User: How does a nanobody grip a surface where acidic, basic and greasy side chains lie close together? The target is the Prevent-host-death protein from Actinomycetes, possibly just one domain of it.

Target sequence: MTARAFPFSDLIRKQTAVFPALADADVVLERRDAENLVLSRAERFEAKDAAVRLLARTVAIIAKSNRGLAEDVFAQELPWLTWLPEEGRVEAVAELLDQLIAGAATGLFTPFARDLIAWQHTAEIHARPELAHRLAGPFEEHDFTEVSRPLDGDDETA

Starting nanobody: QVQLVESGGGLVQPGGRLRLSCAASGFTGPNYDDQWYRQSPGTERELVAAISDGGDKTDYGDSVKGRFTISRDNAKTTVYLEMNSLKPEDTATYYCSAIRHFRFYWGRGTQVTVSS

The two are predicted to dock like this:
């Protein structure tokens, strides 16, 4: 499902290209020095919001009656969790599920999305063998290279 | 809630210098190792530098060793990356990270561009 993208200025200057594209999908508005924006038909946005809130509320109800099941099912959708140590996997699932449930209550899912990305990056680091020994605890002394400032005695003011 | 905020990125010419800062808040206690990672589009995040929670141990990626220096202040709430002799291949988004145990906390990144 790929949204068409337009420069933001097209919203002002080329409405005949932008507005018809909304009939089929949301439109991405690209900005030079800022994050992209999404333009959406109100009815489509409201339908998605209602569906997401209903689904999140359903998950919240399941979690209230059987937290362990809700966590297990939720975790199956995030296969990169297997890269985390067991304790990390348990913490990530619990945190992400709680953030999703909070989103259902508030209508704001930005904290959930931010934490999801952060945990995924954490898992990706754990999956890389070249980094695993560097992260196993405090650095071993024979693995250190003491770093001084570049070149003592240089006349550079850097 | 834990927050890491990077600053100090920008556009610089080859051979130039930049100093990145990472301000940390919301941590319970001072027992986090700190790291700088970098990432270019289409690549994995790569370790640039790491410093222990006491500040007494450091490590560096091979491509930056001798050119970059990681440090932290006495309060251990701010971590710095001094970048010297910058090259075009150092162009990337630089991320500050704090780690305790298995958990990484991440900043949103600051862009460094090295171009003539």
């Amino acid at each position: 499902m790929t949204a068409r993208a337009f420069p933001f200025s097209d919203l002002i200057r080329k409405q005949t290209a932008v507005f018809p594209a909304l009939a089929d999908a949301d439109v991405v508005l690209e900005r030079r020095d800022a994050e992209n924006l999404v333009l959406s038909r109100a009815e489509r946005f409201e339908a998605k919001d209602a569906a997401v809130r209903l689904l999140a509320r359903t998950v919240a109800i399941i979690a209230k009656s059987n937290r362990g099941l809700a966590e297990d099912v939720f975790a199956q959708e995030l296969p990169w969790l297997t890269w985390l140590p067991e304790e990390g996997r348990v913490e990530a699932v619990a945190e992400l599920l709680d953030q999703l449930i909070a989103g259902a209550a508030t209508g704001l899912f930005t904290p959930f999305a931010r934490d999801l990305i952060a945990w995924q990056h954490t898992a990706e680091i754990h999956a890389r063998p070249e980094l695993a020994h560097r992260l196993a605890g405090p650095f071993e002394e024979h693995d250190f290279t003491e770093v001084s400032r570049p070149l003592d005695g240089d006349d550079e003011t850097a | 809630q834990v927050q890491l905020v990077e600053s100090g990125g920008g556009l610089v010419q080859p051979g130039g210098r930049l100093r990145l800062s990472c301000a940390a808040s919301g941590f319970t206690g001072p027992n986090y190792d700190d790291q700088w990672y970098r990432q270019s589009p289409g690549t994995e995040r790569e370790l640039v530098a790491a410093i222990s929670d006491g500040g007494d141990k450091t490590d560096y990626g091979d491509s930056v060793k001798g050119r970059f220096t990681i440090s932290r202040d006495n309060a251990k709430t701010t971590v710095y990356l001094e970048m010297n002799s910058l090259k075009p291949e150092d162009t990337a988004t630089y991320y500050c990270s704090a780690i305790r145990h298995f958990r990484f906390y991440w900043g949103r990144g600051t862009q460094v561009t090295v171009s003539s």

Reply: It has to cover the greasy parts without stranding charges away from water. The structures here are models, and every gain, loss or tie in binding is calculated rather than measured. Numbering runs sequentially along each chain, not by an antibody scheme.

The site is mostly helical, with adjoining loops. The binder's CDR3 loop reaches from the target's E91 and E95 to its I125 and L135, CDR2 lies against target F139, and framework residues meet target H121, R128 and L131.

User: The first step mutates the binder, R103->M. This CDR3 arginine forms salt bridges with target E91 and E95 and packs against W119. What happens?

Reply: The mutant is predicted to bind much more weakly, and it has no reliable pose. Methionine is long but neutral, so losing the partner for two carboxylates is the likely cost.

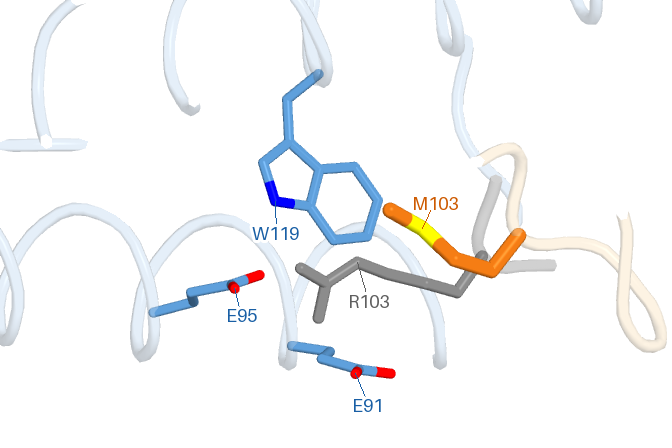
Binder R103->M near target E91, E95 and W119, with the old side chain gray, the new one orange and target residues blue. Dashes in these pictures mark polar contacts in a single prediction; the text goes by what most predictions agree on, which may be fewer bonds.

User: What about I51->V with R103->K? I51, in CDR2, only grazes target F139, while R103 holds those salt bridges.

Reply: The modelled interaction gets weaker, with no dependable placement. Lysine keeps the charge and valine trims a carbon, but the loss cannot be assigned to either alone.

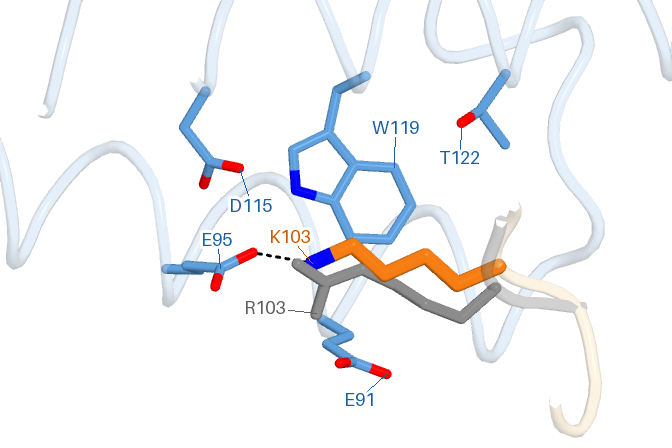
R103->K with target E91, E95, D115, W119 and T122.

User: Next is Q35->Y with F102->Y. Q35, in CDR1, brushes target L135. F102, in CDR3, lies against target P85, E87 and G88, and its backbone hydrogen-bonds to H126.

Reply: This pair is predicted to bind worse than the start. Its pose is too uncertain to show whether either tyrosine fits, so the cause stays open.

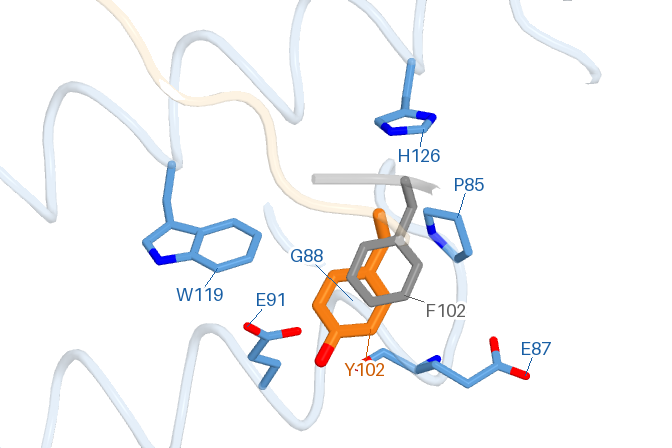
F102->Y, laid onto the earlier design's pose, with target P85, E87, G88, E91, W119 and H126.

User: And K57->S? That CDR2 lysine rests on target F139 and F144.

Reply: Predicted binding is about the same. Serine makes no lasting target contact, which suggests the lysine's packing contributes little. The starting design remains the running best.

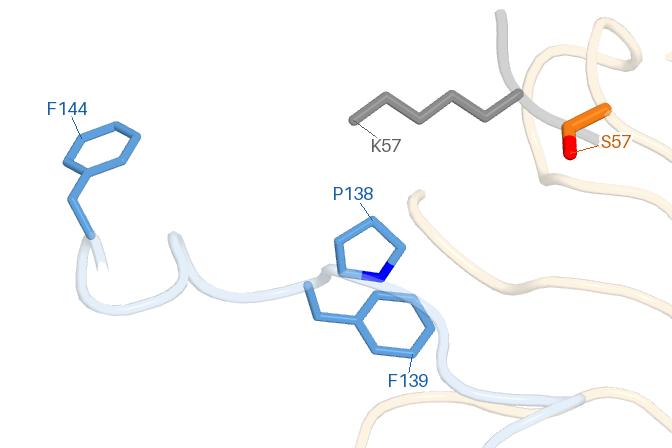
K57->S with target P138, F139 and F144.

User: Suppose F102->Y is paired with R103->K, changing both the ring on target P85, E87 and G88 and the charge facing E91 and E95?

Reply: The modelled interaction is essentially unchanged. In a shifted pose, Y102 keeps the old contacts, adds packing on target E91 and W119, and hydrogen-bonds to E91. K103 retains both salt bridges and the W119 contact. Lysine can apparently serve here, though a gain from one mutation could mask a loss from the other.

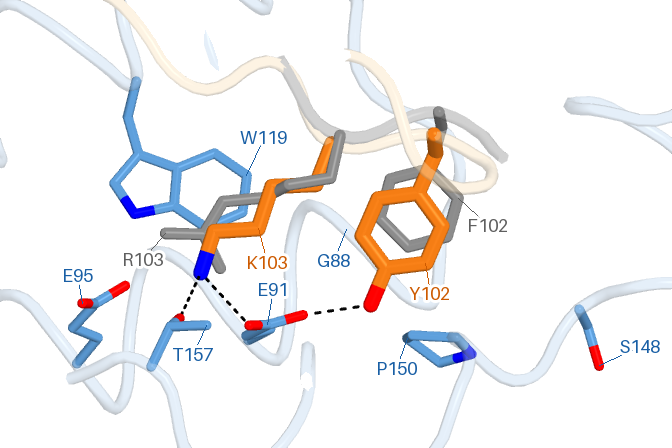
F102->Y and R103->K, with the old binder laid onto the new pose, near target G88, E91, E95, W119, S148, P150 and T157.

User: How about R100->K with F102->Y? R100, in CDR3, has no consistent target contact, and F102 again starts on target P85, E87 and G88.

Reply: This design is predicted to bind more tightly and becomes the running best, so both mutations carry forward. The pose shifts, Y102 keeps the ring's contacts while hydrogen-bonding to target E91, and binder W106 gains a hydrogen bond to the backbone of target A118. K100 makes no steady contact either. The tyrosine hydroxyl is a plausible explanation, but neither mutation is tested alone.

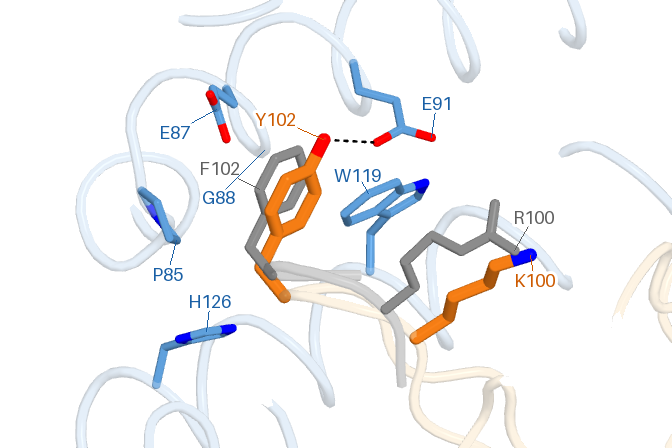
F102->Y and R100->K with target P85, E87, G88, E91, W119 and H126.

User: From there, what does R103->F do? The arginine still bridges target E91 and E95 and leans on W119.

Reply: Binding is predicted to be far worse, and no trustworthy pose emerges. A phenyl ring might pack against tryptophan, but it offers the glutamates neither charge nor hydrogen bonds.

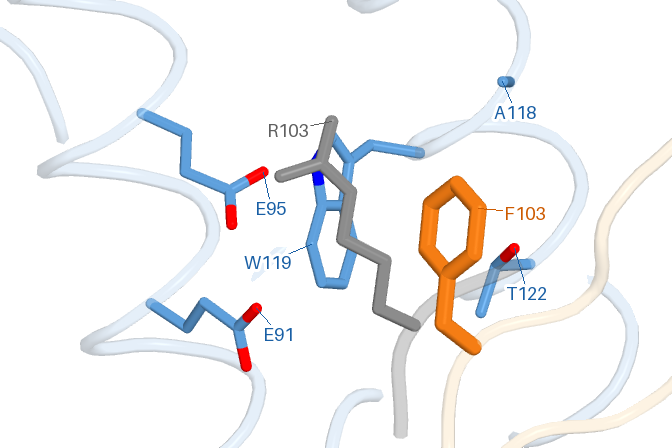
R103->F with target E91, E95, A118, W119 and T122.

User: Now D33->N with Y102->M. D33, in CDR1, packs on target F139. Y102 covers target P85, E87 and G88 and hydrogen-bonds to E91 and H126.

Reply: The modelled interaction gets much weaker. The pose moves, and M102 keeps only its backbone bond to H126. N33 stays on F139 and bonds to the backbone of target L135, which binder Q35 and I99 now also touch. Meanwhile, binder E44 and L47 lose packing on target R128 and R134, and W106 loses its bond to A118. Removing the ring may outweigh the gains, although N33 could share the blame.

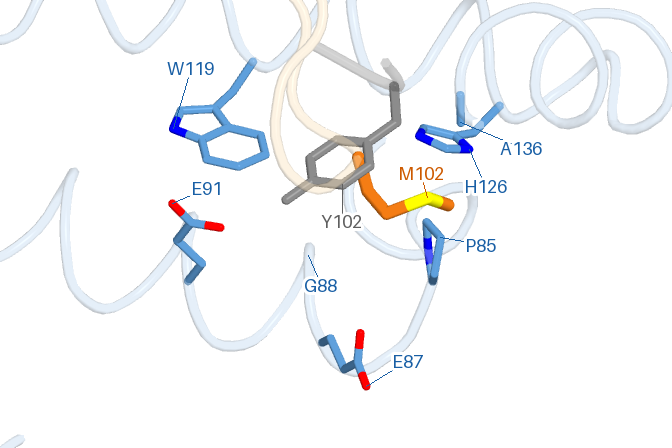
Y102->M with target P85, E87, G88, E91, W119, H126 and A136.

User: What about K57->T? In the running best, this lysine only skims target F139, H142 and E146.

Reply: There is no real change in predicted binding. The pose adjusts, T57 packs on target P138 and F139, and the backbone of binder Y60 hydrogen-bonds to target R134. These contacts bring no evident benefit, and the mutation is not kept.

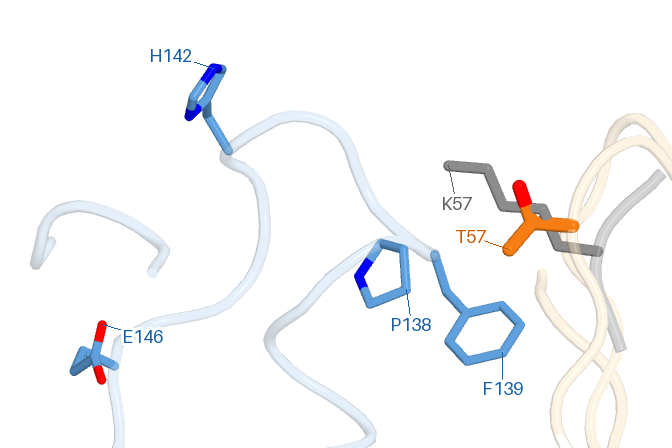
K57->T with target P138, F139, H142 and E146.

User: And S52->M with K57->S? Both are in CDR2, where S52 sits against target F139 and K57 makes those glancing contacts.

Reply: The pair is predicted to bind about as well as the running best, which stays. With the pose shifted, M52 packs on target P138 instead, and S57 has no stable contact. This edge of the interface seems to accept different side chains.

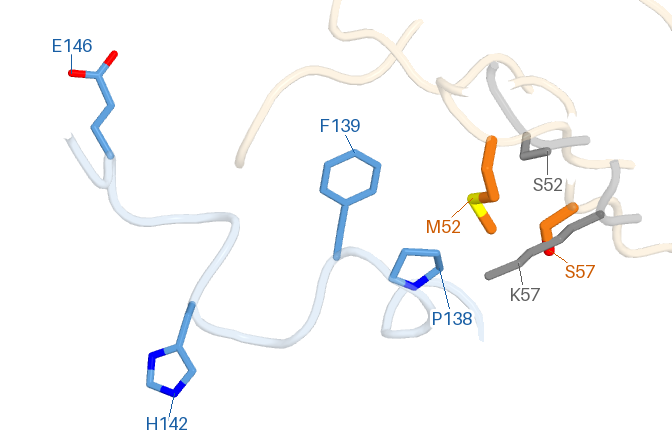
K57->S and S52->M with target P138, F139, H142 and E146.

User: The next step is R103->Q, again replacing the partner of target E91, E95 and W119.

Reply: Much weaker binding is predicted, without a convincing pose. Glutamine can donate hydrogen bonds but has no charge, so polarity alone seems insufficient for this acidic pair.

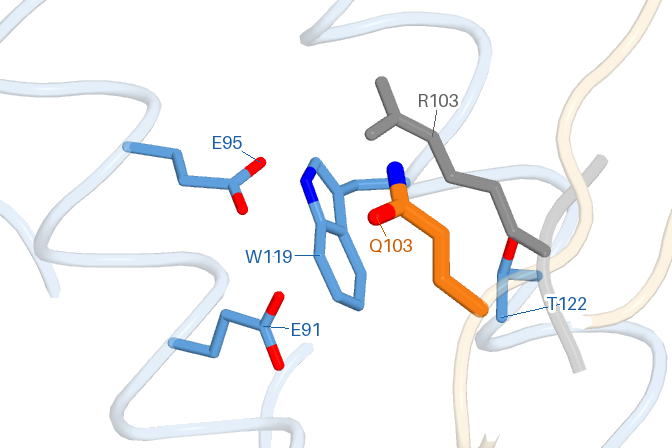
R103->Q with target E91, E95, W119 and T122.

User: What of Y102->R? The tyrosine lies over target P85, E87 and G88, with its hydrogen bond to E91.

Reply: The modelled interaction weakens sharply, and the binder's placement is uncertain. Nearby glutamates might seem to invite arginine, but a flexible cation is probably a poor substitute for a ring lying over proline and glycine.

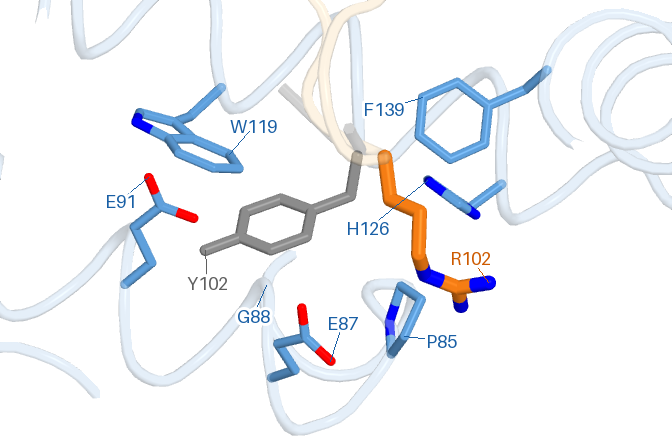
Y102->R with target P85, E87, G88, E91, W119, H126 and F139.

User: And Y102->Q, replacing that same ring and its bond to target E91?

Reply: It is predicted to bind far more weakly. In the altered pose, Q102 merely brushes target H126, and the packing and hydrogen bonds are gone. Together with methionine and arginine, this points to a need for an aromatic ring.

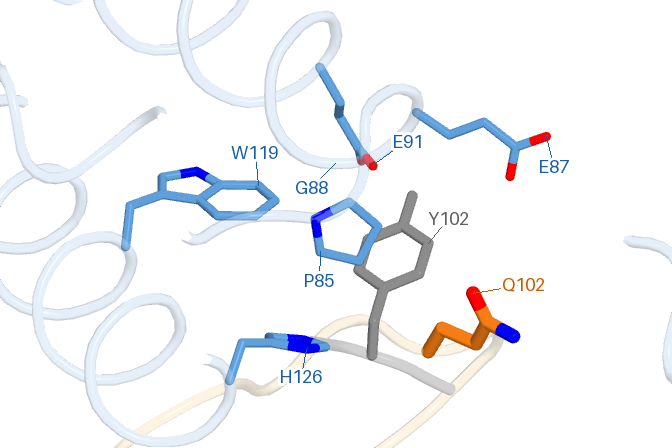
Y102->Q with target P85, E87, G88, E91, W119 and H126.

User: Consider A50->W with F104->W. A50, in CDR2, hardly touches target F139, while F104, in CDR3, packs against target T122, I125 and L135.

Reply: This variant is predicted to bind much worse, and its pose is unresolved. Both side chains grow, so crowding is a reasonable guess, but either tryptophan could be responsible.

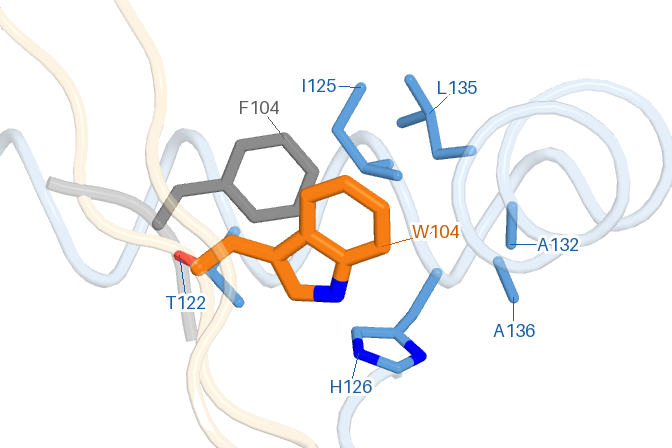
F104->W with target T122, I125, H126, A132, L135 and A136.

User: What does R103->Y give, in place of the salt bridges to target E91 and E95 and the packing on W119?

Reply: The modelled interaction is far weaker, again with no credible pose. A ring with a hydroxyl does not appear to replace the charge. Of the substitutions here, only lysine appears in a design that holds its predicted binding.

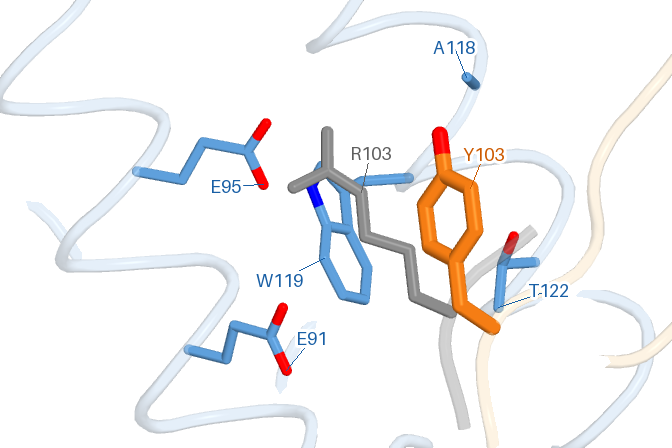
R103->Y with target E91, E95, A118, W119 and T122.

User: How about F104->I, where the phenyl ring meets target T122, I125 and L135?

Reply: It is predicted to bind better and becomes the running best. After a shift in pose, I104 packs on the same residues, and its backbone hydrogen-bonds to T122, a bond the starting design also makes. Binder I99 now packs on target L135 too. The smaller, branched side chain probably lets CDR3 settle more snugly against this largely aliphatic patch. As the only mutation in this step, it earns the credit.

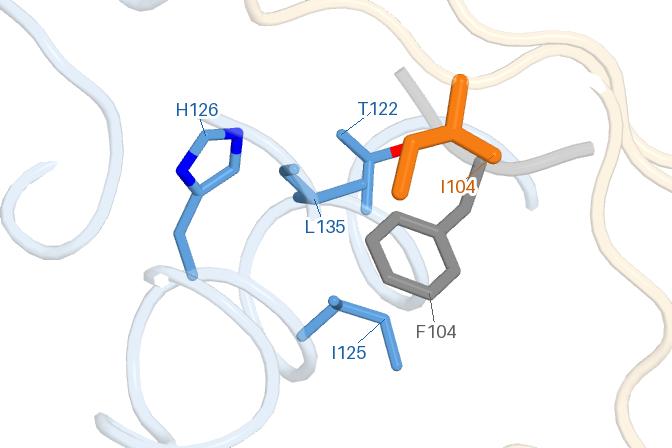
F104->I with target T122, I125, H126 and L135.

User: With I104 in place, what does T58->I do? This CDR2 threonine just grazes target F139.

Reply: Predicted binding stays roughly level, so the running best stands. The pose shifts and I58 finds no regular target contact, so its extra hydrophobic surface seems to go unused.

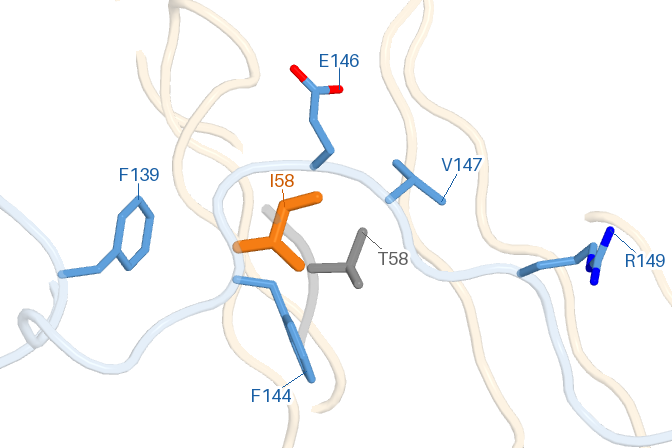
T58->I with target F139, F144, E146, V147 and R149.

User: And A50->G with T58->V? Both old residues touch target F139 only lightly.

Reply: The modelled interaction is about as strong as before, and the pair is not kept. G50 still skims F139. V58 packs on target T145 and V147 and forms a backbone-to-backbone hydrogen bond with T145. Binder D56 forms another with V147, and binder D59 packs on target D143. The contacts do not explain why these additions bring no predicted gain.

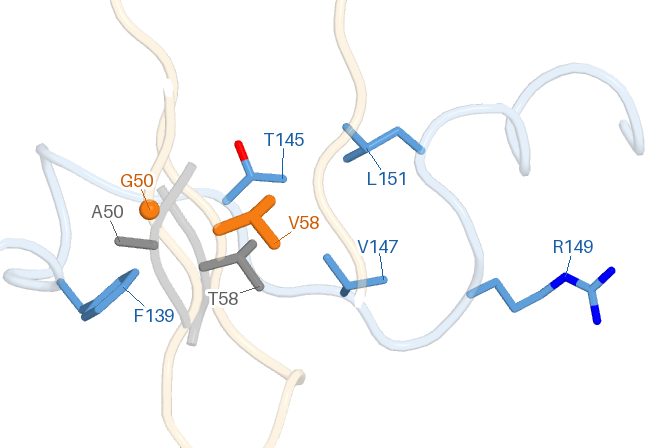
T58->V and A50->G with target F139, T145, V147, R149 and L151.

User: Which design comes out best overall?

Reply: The one carrying R100->K, F102->Y and F104->I. It is predicted to bind much more tightly than the start, though its modelled interface is only moderately confident.

Final nanobody: QVQLVESGGGLVQPGGRLRLSCAASGFTGPNYDDQWYRQSPGTERELVAAISDGGDKTDYGDSVKGRFTISRDNAKTTVYLEMNSLKPEDTATYYCSAIKHYRIYWGRGTQVTVSS

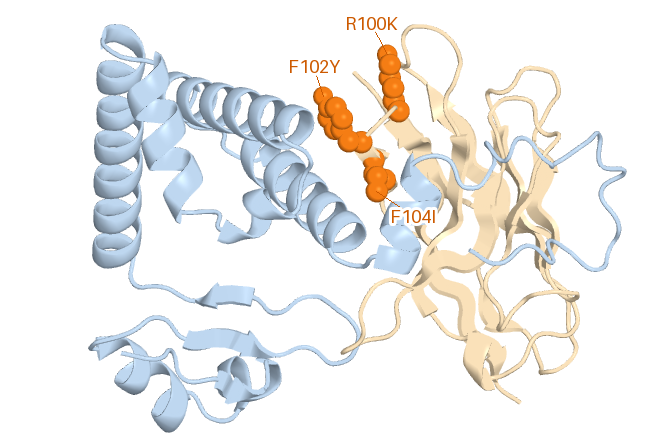
The whole final complex, with the target pale blue, the binder pale orange and side chains that differ from the start as orange spheres.

User: So what does this target want from a binder?

Reply: The predictions favor three neighboring CDR3 side chains. Binder position 102 needs an aromatic ring over target P85, E87 and G88, with tyrosine also able to bond to E91. Position 103 needs a long, positive side chain for target E91 and E95, and arginine is the best supported. At 104, compact, hydrophobic isoleucine beats phenylalanine against target T122, I125 and L135.

Around them, binder W106, Y37 and R45 cover the target helix bearing H121 and I125, while binder E44 and D59 pair with target R128 and R134. None of these is mutated, so their importance is inferred from contacts alone. The CDR2 mutations at 52, 57 and 58 make little predicted difference, even when they add contacts.

The predictions argue against a neutral residue at 103, a non-aromatic one at 102, and tryptophans at 50 and 104 together.